Minibinder design against a dioxygenase ferredoxin subunit

The target was the bifunctional 3-phenylpropionate/cinnamic acid dioxygenase ferredoxin subunit from Deltaproteobacteria bacterium.

Target sequence: MLIKACRTDQLKPGEALRLNMTPPVAVYRLNDGYYATEDTCTHAQASLAAGDIDLEECTVECPYHASLFDIRTGHVLSLPASRPLKTYPVKVVDNEVFVEVS

Starting binder sequence: SETEEERQERKRQKFIRLFRGDVAYIKKEGLSLEEALEAFERLRRHAGLFFDDPDEAARVHNELFREGMRILQ

Co-folded model of the target and the binder:
């Protein structure tokens, strides 16, 4: 199932948005495209879409406790988080960004 | 704009900050040695995000590991 996230011109590299669904999903714009993960940090109830993105390492830092995640793989890079993020395929069709759920 | 040398130094410093942050968290929360070793191995495994030269990555990680173990003893 594809969920419409945004249009391509609504995110610049280094920006993210939160899809208000259950569970919520973060969609990130990196230099090489769009990516999606669960939005909730695996350590605390914090939105990763509000986190600090590093475009070179392709990482997001949780705003509450600074856990670092690889956006493209969902892997944890630093404590306190220890569980990886679920990731979702992203498709771009006619300047619209879709996240594939389930 | 940033030179290649400045970029490499910034990435090295970020890796150091992450490792030392993990050590501080481990000590503060009293995590086990096994949990500490898992955290250190995780950063070692992903060091390629921060270093172009794997020999430098290994040297930096080894020094941080020794430092962290002294702090956590």
């Amino acid at each position: 199932m594809l969920i419409k996230a945004c249009r391509t011109d609504q995110l610049k590299p280094g920006e993210a948005l939160r899809l208000n669904m259950t569970p919520p999903v973060a969609v990130y714009r990196l230099n090489d495209g769009y990516y999606a993960t669960e939005d909730t940090c695996t350590h605390a109830q914090a939105s990763l879409a509000a986190g600090d993105i590093d475009l070179e390492e392709c990482t997001v830092e949780c705003p509450y406790h600074a856990s670092l995640f690889d956006i493209r793989t969902g892997h944890v890079l630093s404590l306190p988080a220890s569980r990886p993020l679920k990731t979702y395929p992203v498709k771009v069709v006619d300047n619209e960004v879709f996240v594939e759920v389930s | 704009s940033e030179t290649e040398e400045e970029r490499q130094e910034r990435k090295r410093q970020k890796f150091i900050r992450l490792f030392r942050g993990d050590v501080a968290y481990i000590k503060k929360e009293g995590l086990s040695l096994e949990e500490a070793l898992e955290a250190f191995e995780r950063l070692r495994r992903h060091a390629g995000l921060f270093f172009d030269d794997p020999d430098e990555a290994a040297r930096v990680h080894n020094e941080l590991f020794r430092e962290g173990m002294r702090i956590l003893q």

All structures and binding outcomes here were computed predictions, and none was checked by experiment.

Round 1. The mutation p.Arg7Asn, in helix 1 of the binder, was predicted to weaken binding. Arg7 had rested against target Glu56 and formed a salt bridge with it, whereas the Asn variant could not be placed reliably on the target. Asn is short and neutral, so the loss of charge pairing was a likely cause. The starting design remained the incumbent, the best design so far.

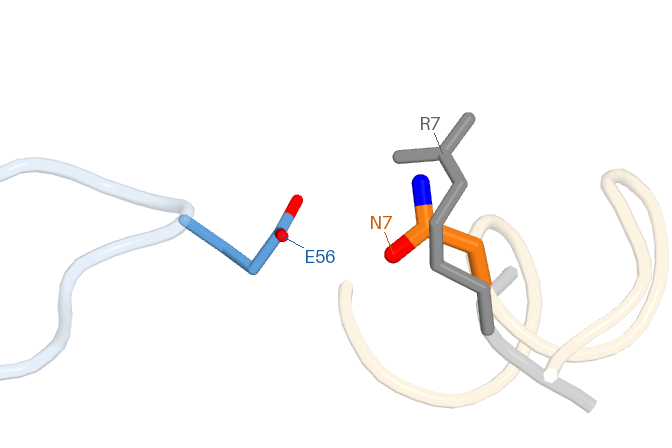
The site of p.Arg7Asn, with the old side chain in gray, the new one in orange and target Glu56 in blue. In every panel, a dashed line is a polar contact in that particular model; a bond that most other predictions lack is treated as absent in the text.

Round 2. Further along helix 1, p.Tyr25Arg was computed to be unfavorable. Tyr25 had lain against target Leu79 and Pro80, and with Arg there the model gave no trustworthy complex. These nonpolar side chains probably suited a flat aromatic ring better than a flexible, charged group. Tyr25 was retained.

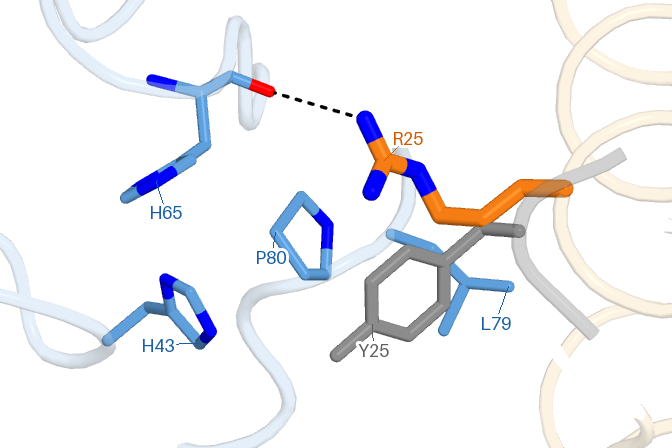
The site of p.Tyr25Arg, with target His43, His65, Leu79 and Pro80.

Round 3. In helix 3, p.Ala58Glu was predicted to leave binding about the same. Neither Ala nor Glu made a consistent contact with the target from this position. Elsewhere, binder His46 lost its hydrogen bond to target His75, at no evident cost. The mutation was not carried forward.

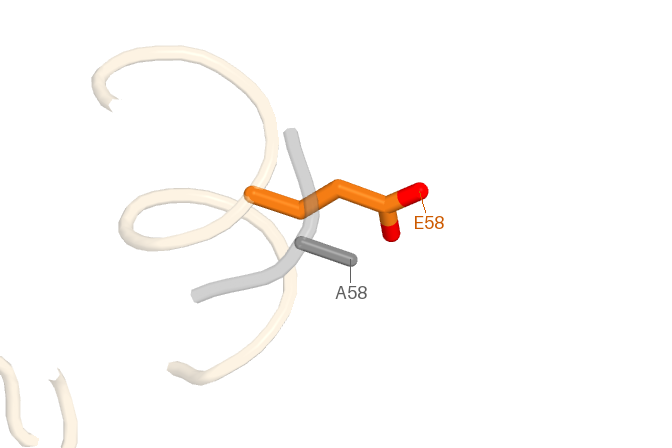
The site of p.Ala58Glu, with no target residue near enough to be drawn.

Round 4. The helix 2 mutation p.Leu49Val was computed to be roughly neutral. Val kept the contact that Leu had made with target Leu77 and also met target Glu57. Binder Arg42 shifted from target Val76 to Ser82, and binder His46 lost its hydrogen bond to target His75. A smaller hydrophobic side chain seemed adequate here but offered no advantage, and the incumbent stood.

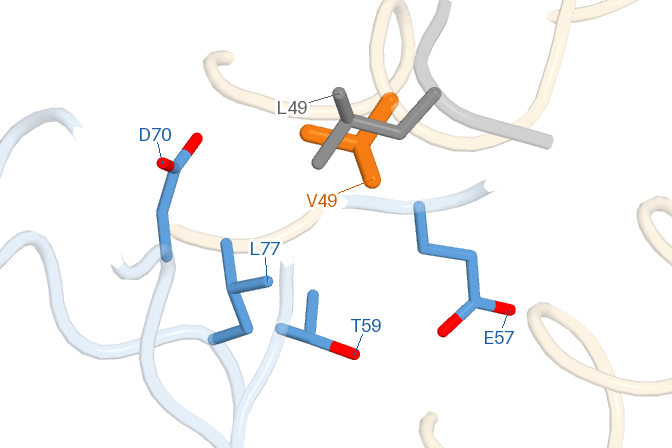
The site of p.Leu49Val, with target Glu57, Thr59, Asp70 and Leu77.

Round 5. In helix 1, p.Arg10Asn was predicted to weaken binding. Arg10 had formed a salt bridge with target Glu56, and the variant had no dependable bound arrangement. As in round 1, this suggested that the acidic target loop favored a long, positive side chain over a short amide. Arg10 stayed.

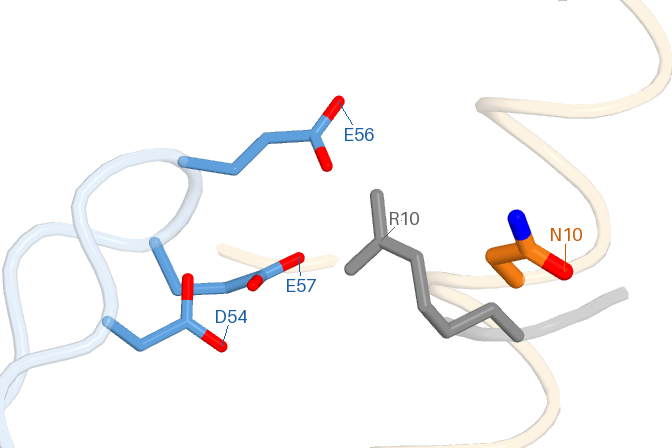
The site of p.Arg10Asn, with target Asp54, Glu56 and Glu57.

Round 6. The mutation p.Phe50Trp, in helix 2, was predicted to strengthen binding. Phe50 had leaned on target Glu57. Trp kept that contact, added a hydrogen bond to the same residue and reached target Leu68. Its indole ring is larger than a phenyl ring and carries an NH donor, which plausibly suited a site where an acid lay near a nonpolar side chain. Binder Arg7 meanwhile stopped packing against target Glu56. The variant became the incumbent.

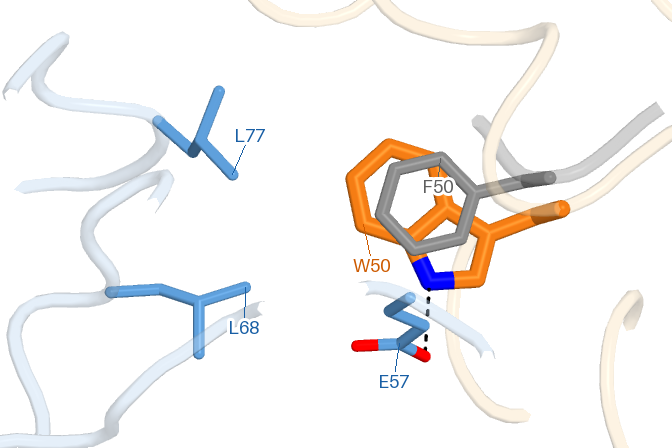
The site of p.Phe50Trp, with target Glu57, Leu68 and Leu77.

Round 7. In helix 1, p.Lys11Glu was computed to be strongly unfavorable. Lys11 had sat against target Glu56 in a salt bridge, and no reliable complex emerged after the charge was reversed. The likely reason was that an attraction had become a repulsion beside the target's acidic loop. The mutation was discarded.

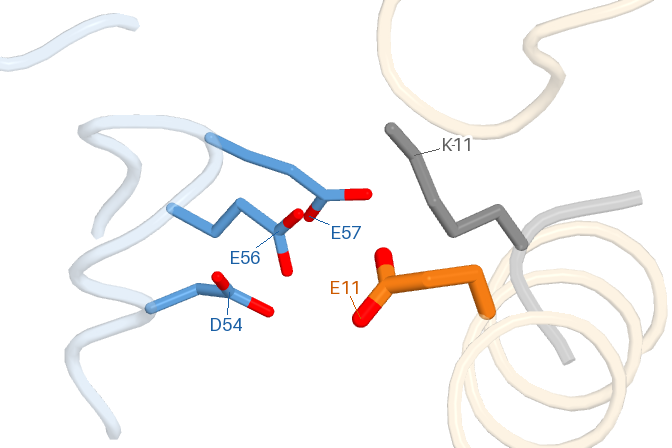
The site of p.Lys11Glu, with target Asp54, Glu56 and Glu57.

Round 8. The helix 2 mutation p.Leu43Tyr was computed to be favorable. Leu43 had only grazed target Leu77, whereas Tyr settled against target Ser78. Binder Trp50 also gained contact with target Leu77. The longer aromatic side chain appeared to fill space that Leu had left open, and it was carried forward alongside Trp50.

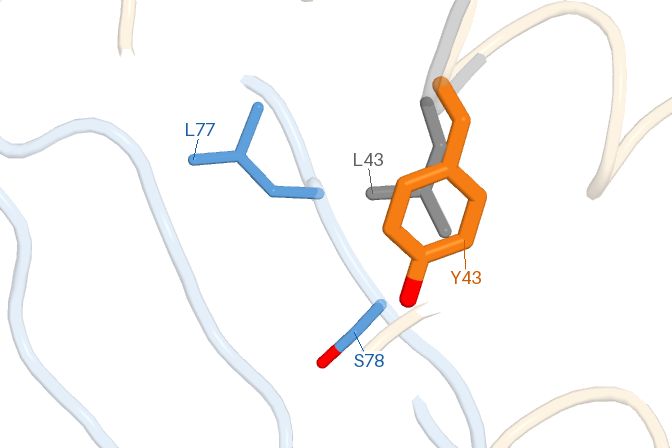
The site of p.Leu43Tyr, with target Leu77 and Ser78.

Round 9. Together, p.Lys11Arg in helix 1 and p.Leu49Lys in helix 2 were predicted to strengthen binding. In this incumbent Lys11 had only brushed target Glu56, and Arg instead lay against Glu57. Lys49 preserved the packing of Leu49 against target Leu77, while adding packing and a salt bridge with Asp70 and a hydrogen bond to the Glu57 backbone. Lysine can serve such a mixed surface with its hydrocarbon stem and charged tip. Elsewhere, binder Arg10 gained a salt bridge to target Glu57, and binder Arg42 met target Ser82. Against this, binder Arg7 lost its bridge to target Glu56, binder Lys14 lost its bridge to target Asp54 and its packing against Glu57, and binder Glu2 approached the like-charged target Glu56. Both mutations were kept, though neither could be credited alone.

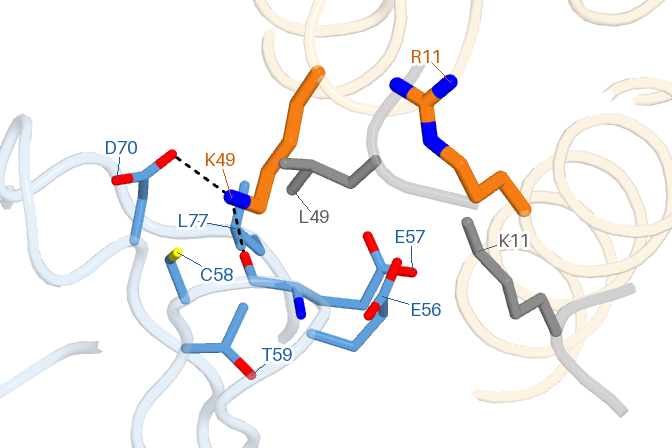
The sites of p.Leu49Lys and p.Lys11Arg, with target Glu56, Glu57, Cys58, Thr59, Asp70 and Leu77.

Round 10. Predicted binding was essentially unchanged by p.Leu18Lys in helix 1. Like Leu, Lys touched target Leu68, and it added a salt bridge to Glu61 and a hydrogen bond to the Ala66 backbone. Binder Arg7 and Arg11 gained bridges to target Glu56, binder Lys14 regained one to target Asp54, and binder Glu2 was no longer near target Glu56. However, binder Arg10 lost its bridge to target Glu57, and binder Arg42 left target Ser82. The new polar contacts may only have repaid these losses and the cost of shedding water. Leu18 was retained.

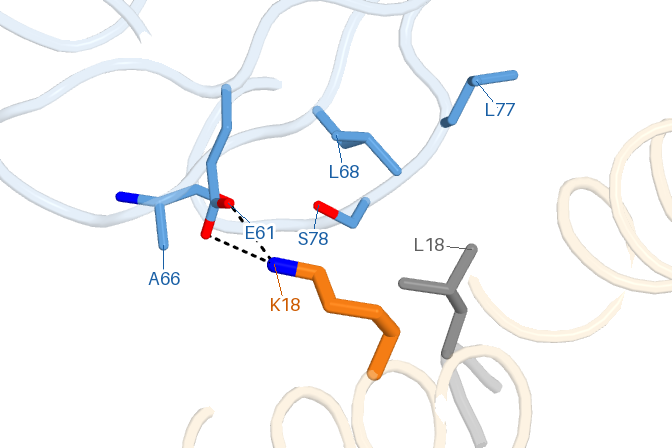
The site of p.Leu18Lys, with target Glu61, Ala66, Leu68, Leu77 and Ser78.

Round 11. In helix 2, p.Arg42Lys was predicted to weaken binding greatly. Arg42 had rested on target Ser82. Lys kept this contact, hydrogen-bonded to the Ser82 backbone and also touched target Val76, so the contacts did not explain the result. Positive charge alone was apparently not enough at this position, and the incumbent stood.

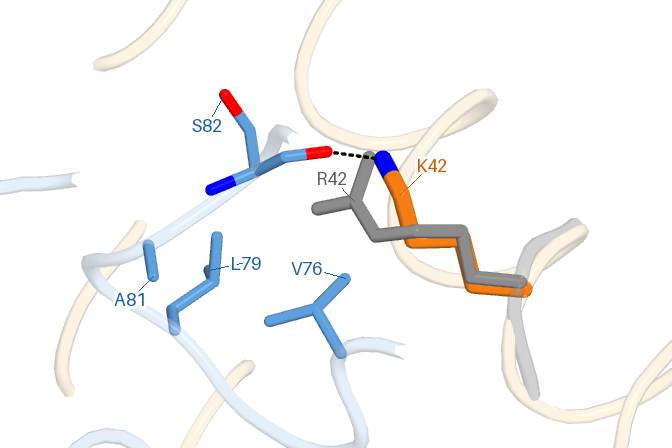
The site of p.Arg42Lys, with target Val76, Leu79, Ala81 and Ser82.

Round 12. The pair p.Tyr25His in helix 1 and p.Lys49Arg in helix 2 was computed to be unfavorable. His25 still lay against target Leu79 and Pro80. Arg49 retained the salt bridge to target Asp70, the hydrogen bond to the Glu57 backbone and the contact with Leu77, but no longer packed against Asp70. Binder His46 exchanged its hydrogen bond to target His75 for contact with Leu77. Binder Arg7 regained its bridge to target Glu56, while binder Arg10 lost its bridge to target Glu57. Either the smaller ring or the bulkier charged tip could have been responsible, and neither mutation was kept.

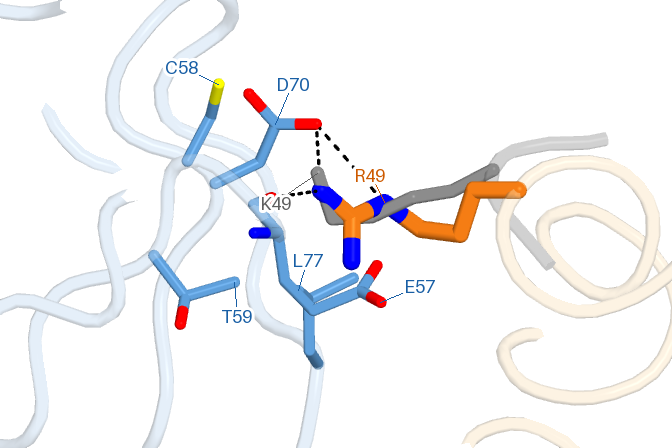
The site of p.Lys49Arg, with target Glu57, Cys58, Thr59, Asp70 and Leu77.

Round 13. The helix 1 mutation p.Asp22Asn was predicted to weaken binding sharply. Asp22 had nestled against target Ser78 and Leu79 and hydrogen-bonded to the Leu79 backbone. With Asn, the binder's placement became uncertain. Because the two side chains are nearly the same size, the carboxylate itself probably mattered, perhaps as the stronger acceptor for a backbone NH. Asp22 stayed.

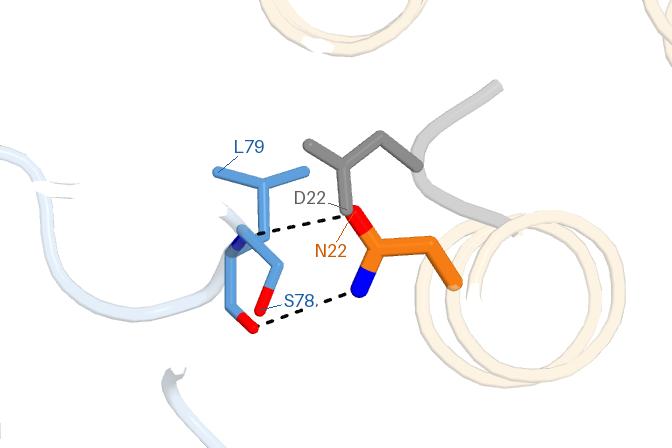
The site of p.Asp22Asn, with target Ser78 and Leu79.

Round 14. In helix 2, p.Arg42Leu was computed to be highly unfavorable. Leu contacted target Val76 where Arg had contacted Ser82, and binder His46 gained packing against target Leu77. Taken with the Lys variant, this hinted that the reach or the flat guanidinium group of Arg supplied something that hydrophobic contact could not replace. The mutation was dropped.

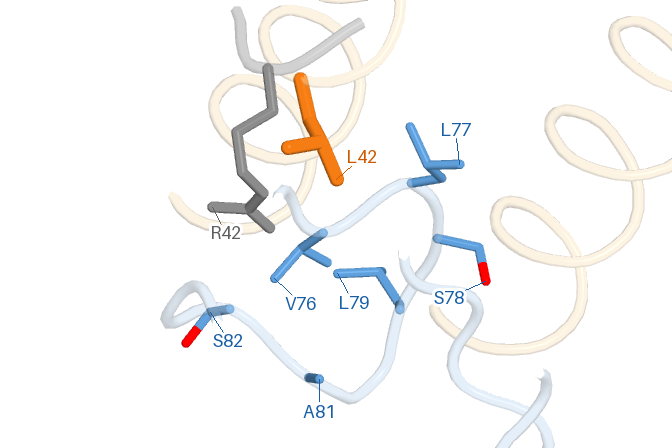
The site of p.Arg42Leu, with target Val76, Leu77, Ser78, Leu79, Ala81 and Ser82.

Round 15. Also in helix 2, p.Ala39Leu was predicted to weaken binding substantially. Both Ala and Leu touched target Leu79, and the only contact lost was between binder Arg42 and target Ser82. That loss had been tolerated in round 10, so crowding was a more plausible cause, since binder Asp22, Tyr25 and Ile26 already surrounded target Leu79. Ala39 was retained.

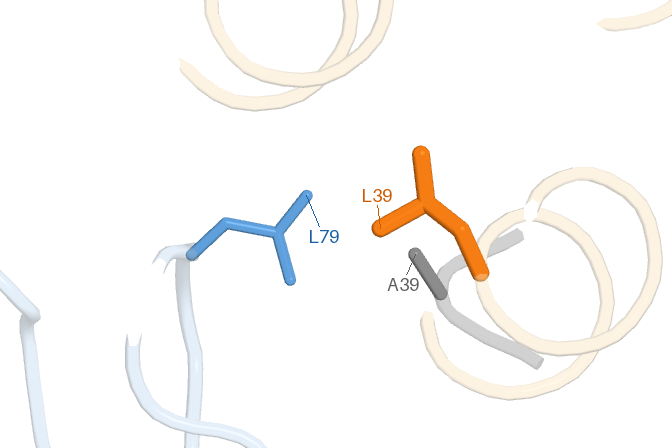
The site of p.Ala39Leu, with target Leu79.

Round 16. The helix 2 mutation p.Arg42Tyr was computed to be very unfavorable. Arg had reached target Ser82, but the Tyr variant yielded no credible complex from which to read contacts. A rigid ring thus joined Lys and Leu as a poor substitute, supporting the inference that this site preferred the particular shape and chemistry of Arg. The incumbent was unchanged.

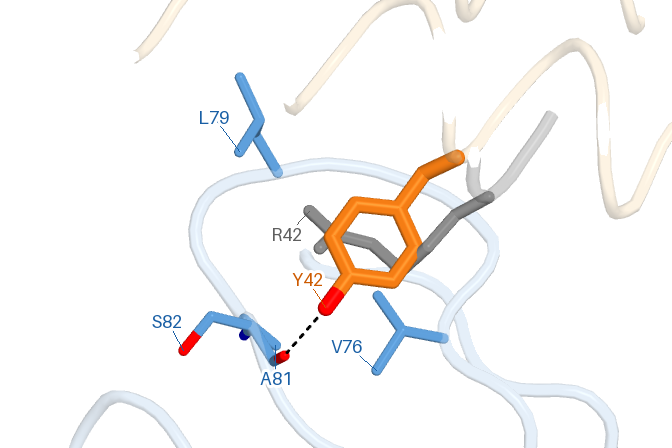
The site of p.Arg42Tyr, with target Val76, Leu79, Ala81 and Ser82.

Round 17. In helix 1, p.Leu18Tyr was predicted to weaken binding. Tyr maintained the contact of Leu18 with target Leu68 and added packing and a hydrogen bond with Glu61. The shifts elsewhere matched those of the neutral Lys variant in round 10, so they did not account for the difference. The bulky ring may have fitted less comfortably than Leu or the flexible Lys. It was not adopted.

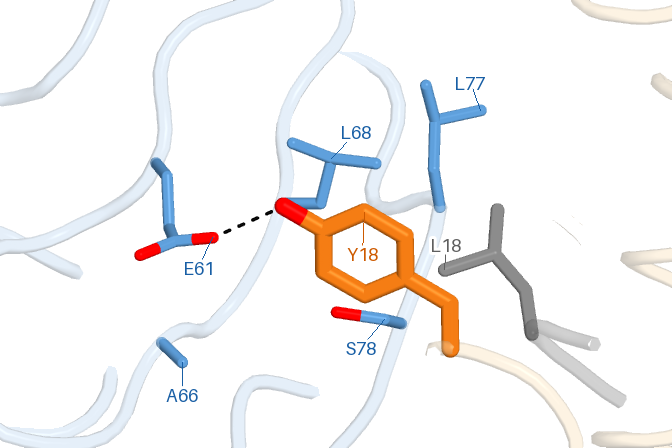
The site of p.Leu18Tyr, with target Glu61, Ala66, Leu68, Leu77 and Ser78.

The best design overall was the incumbent from round 9, carrying p.Lys11Arg, p.Leu43Tyr, p.Leu49Lys and p.Phe50Trp. It was computed to be far more favorable than the starting design, and its interface was modelled with confidence.

Final binder sequence: SETEEERQERRRQKFIRLFRGDVAYIKKEGLSLEEALEAFERYRRHAGKWFDDPDEAARVHNELFREGMRILQ

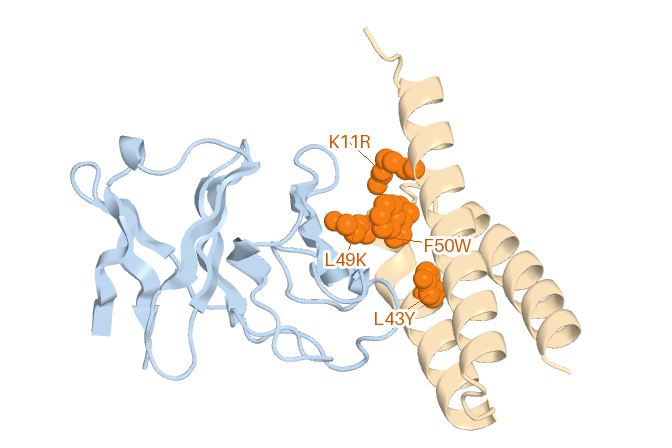
The whole final complex, with the target in pale blue, the binder in pale orange and the side chains that differ from the start as orange spheres.

Against this target, the predictions favored long, positive side chains facing the acidic loop at Glu56 and Glu57. In the final model, binder Arg10 formed salt bridges with both residues and binder Arg11 lay against the latter. Asn at binder position 7 or 10 was computed to be unfavorable, and Glu at position 11 strongly so. Binder Lys49 linked the same loop to target Asp70 and Leu77, although its predicted benefit was seen only together with Arg11.

Along the target loop from His75 to Ser82, the predictions favored a close fit. Target Leu79 was enclosed by the binder's aromatic Tyr25, aliphatic Ile26, small Ala39 and acidic Asp22, which hydrogen-bonded to its backbone. Binder His46 hydrogen-bonded to target His75, and binder Arg42 met target Ser82. Larger aromatics with a polar group were favored at binder positions 43 and 50, where in the final model Tyr43 hydrogen-bonded to the target Leu77 backbone and Trp50 rested on target Glu57.

The predictions argued most strongly against an acid at binder position 11, an amide at 22, added bulk at 39, and Lys, Leu or Tyr in place of Arg42. They also disfavored Arg at 25 and Tyr at 18, where Leu sufficed and extra polar contacts brought no predicted gain in binding.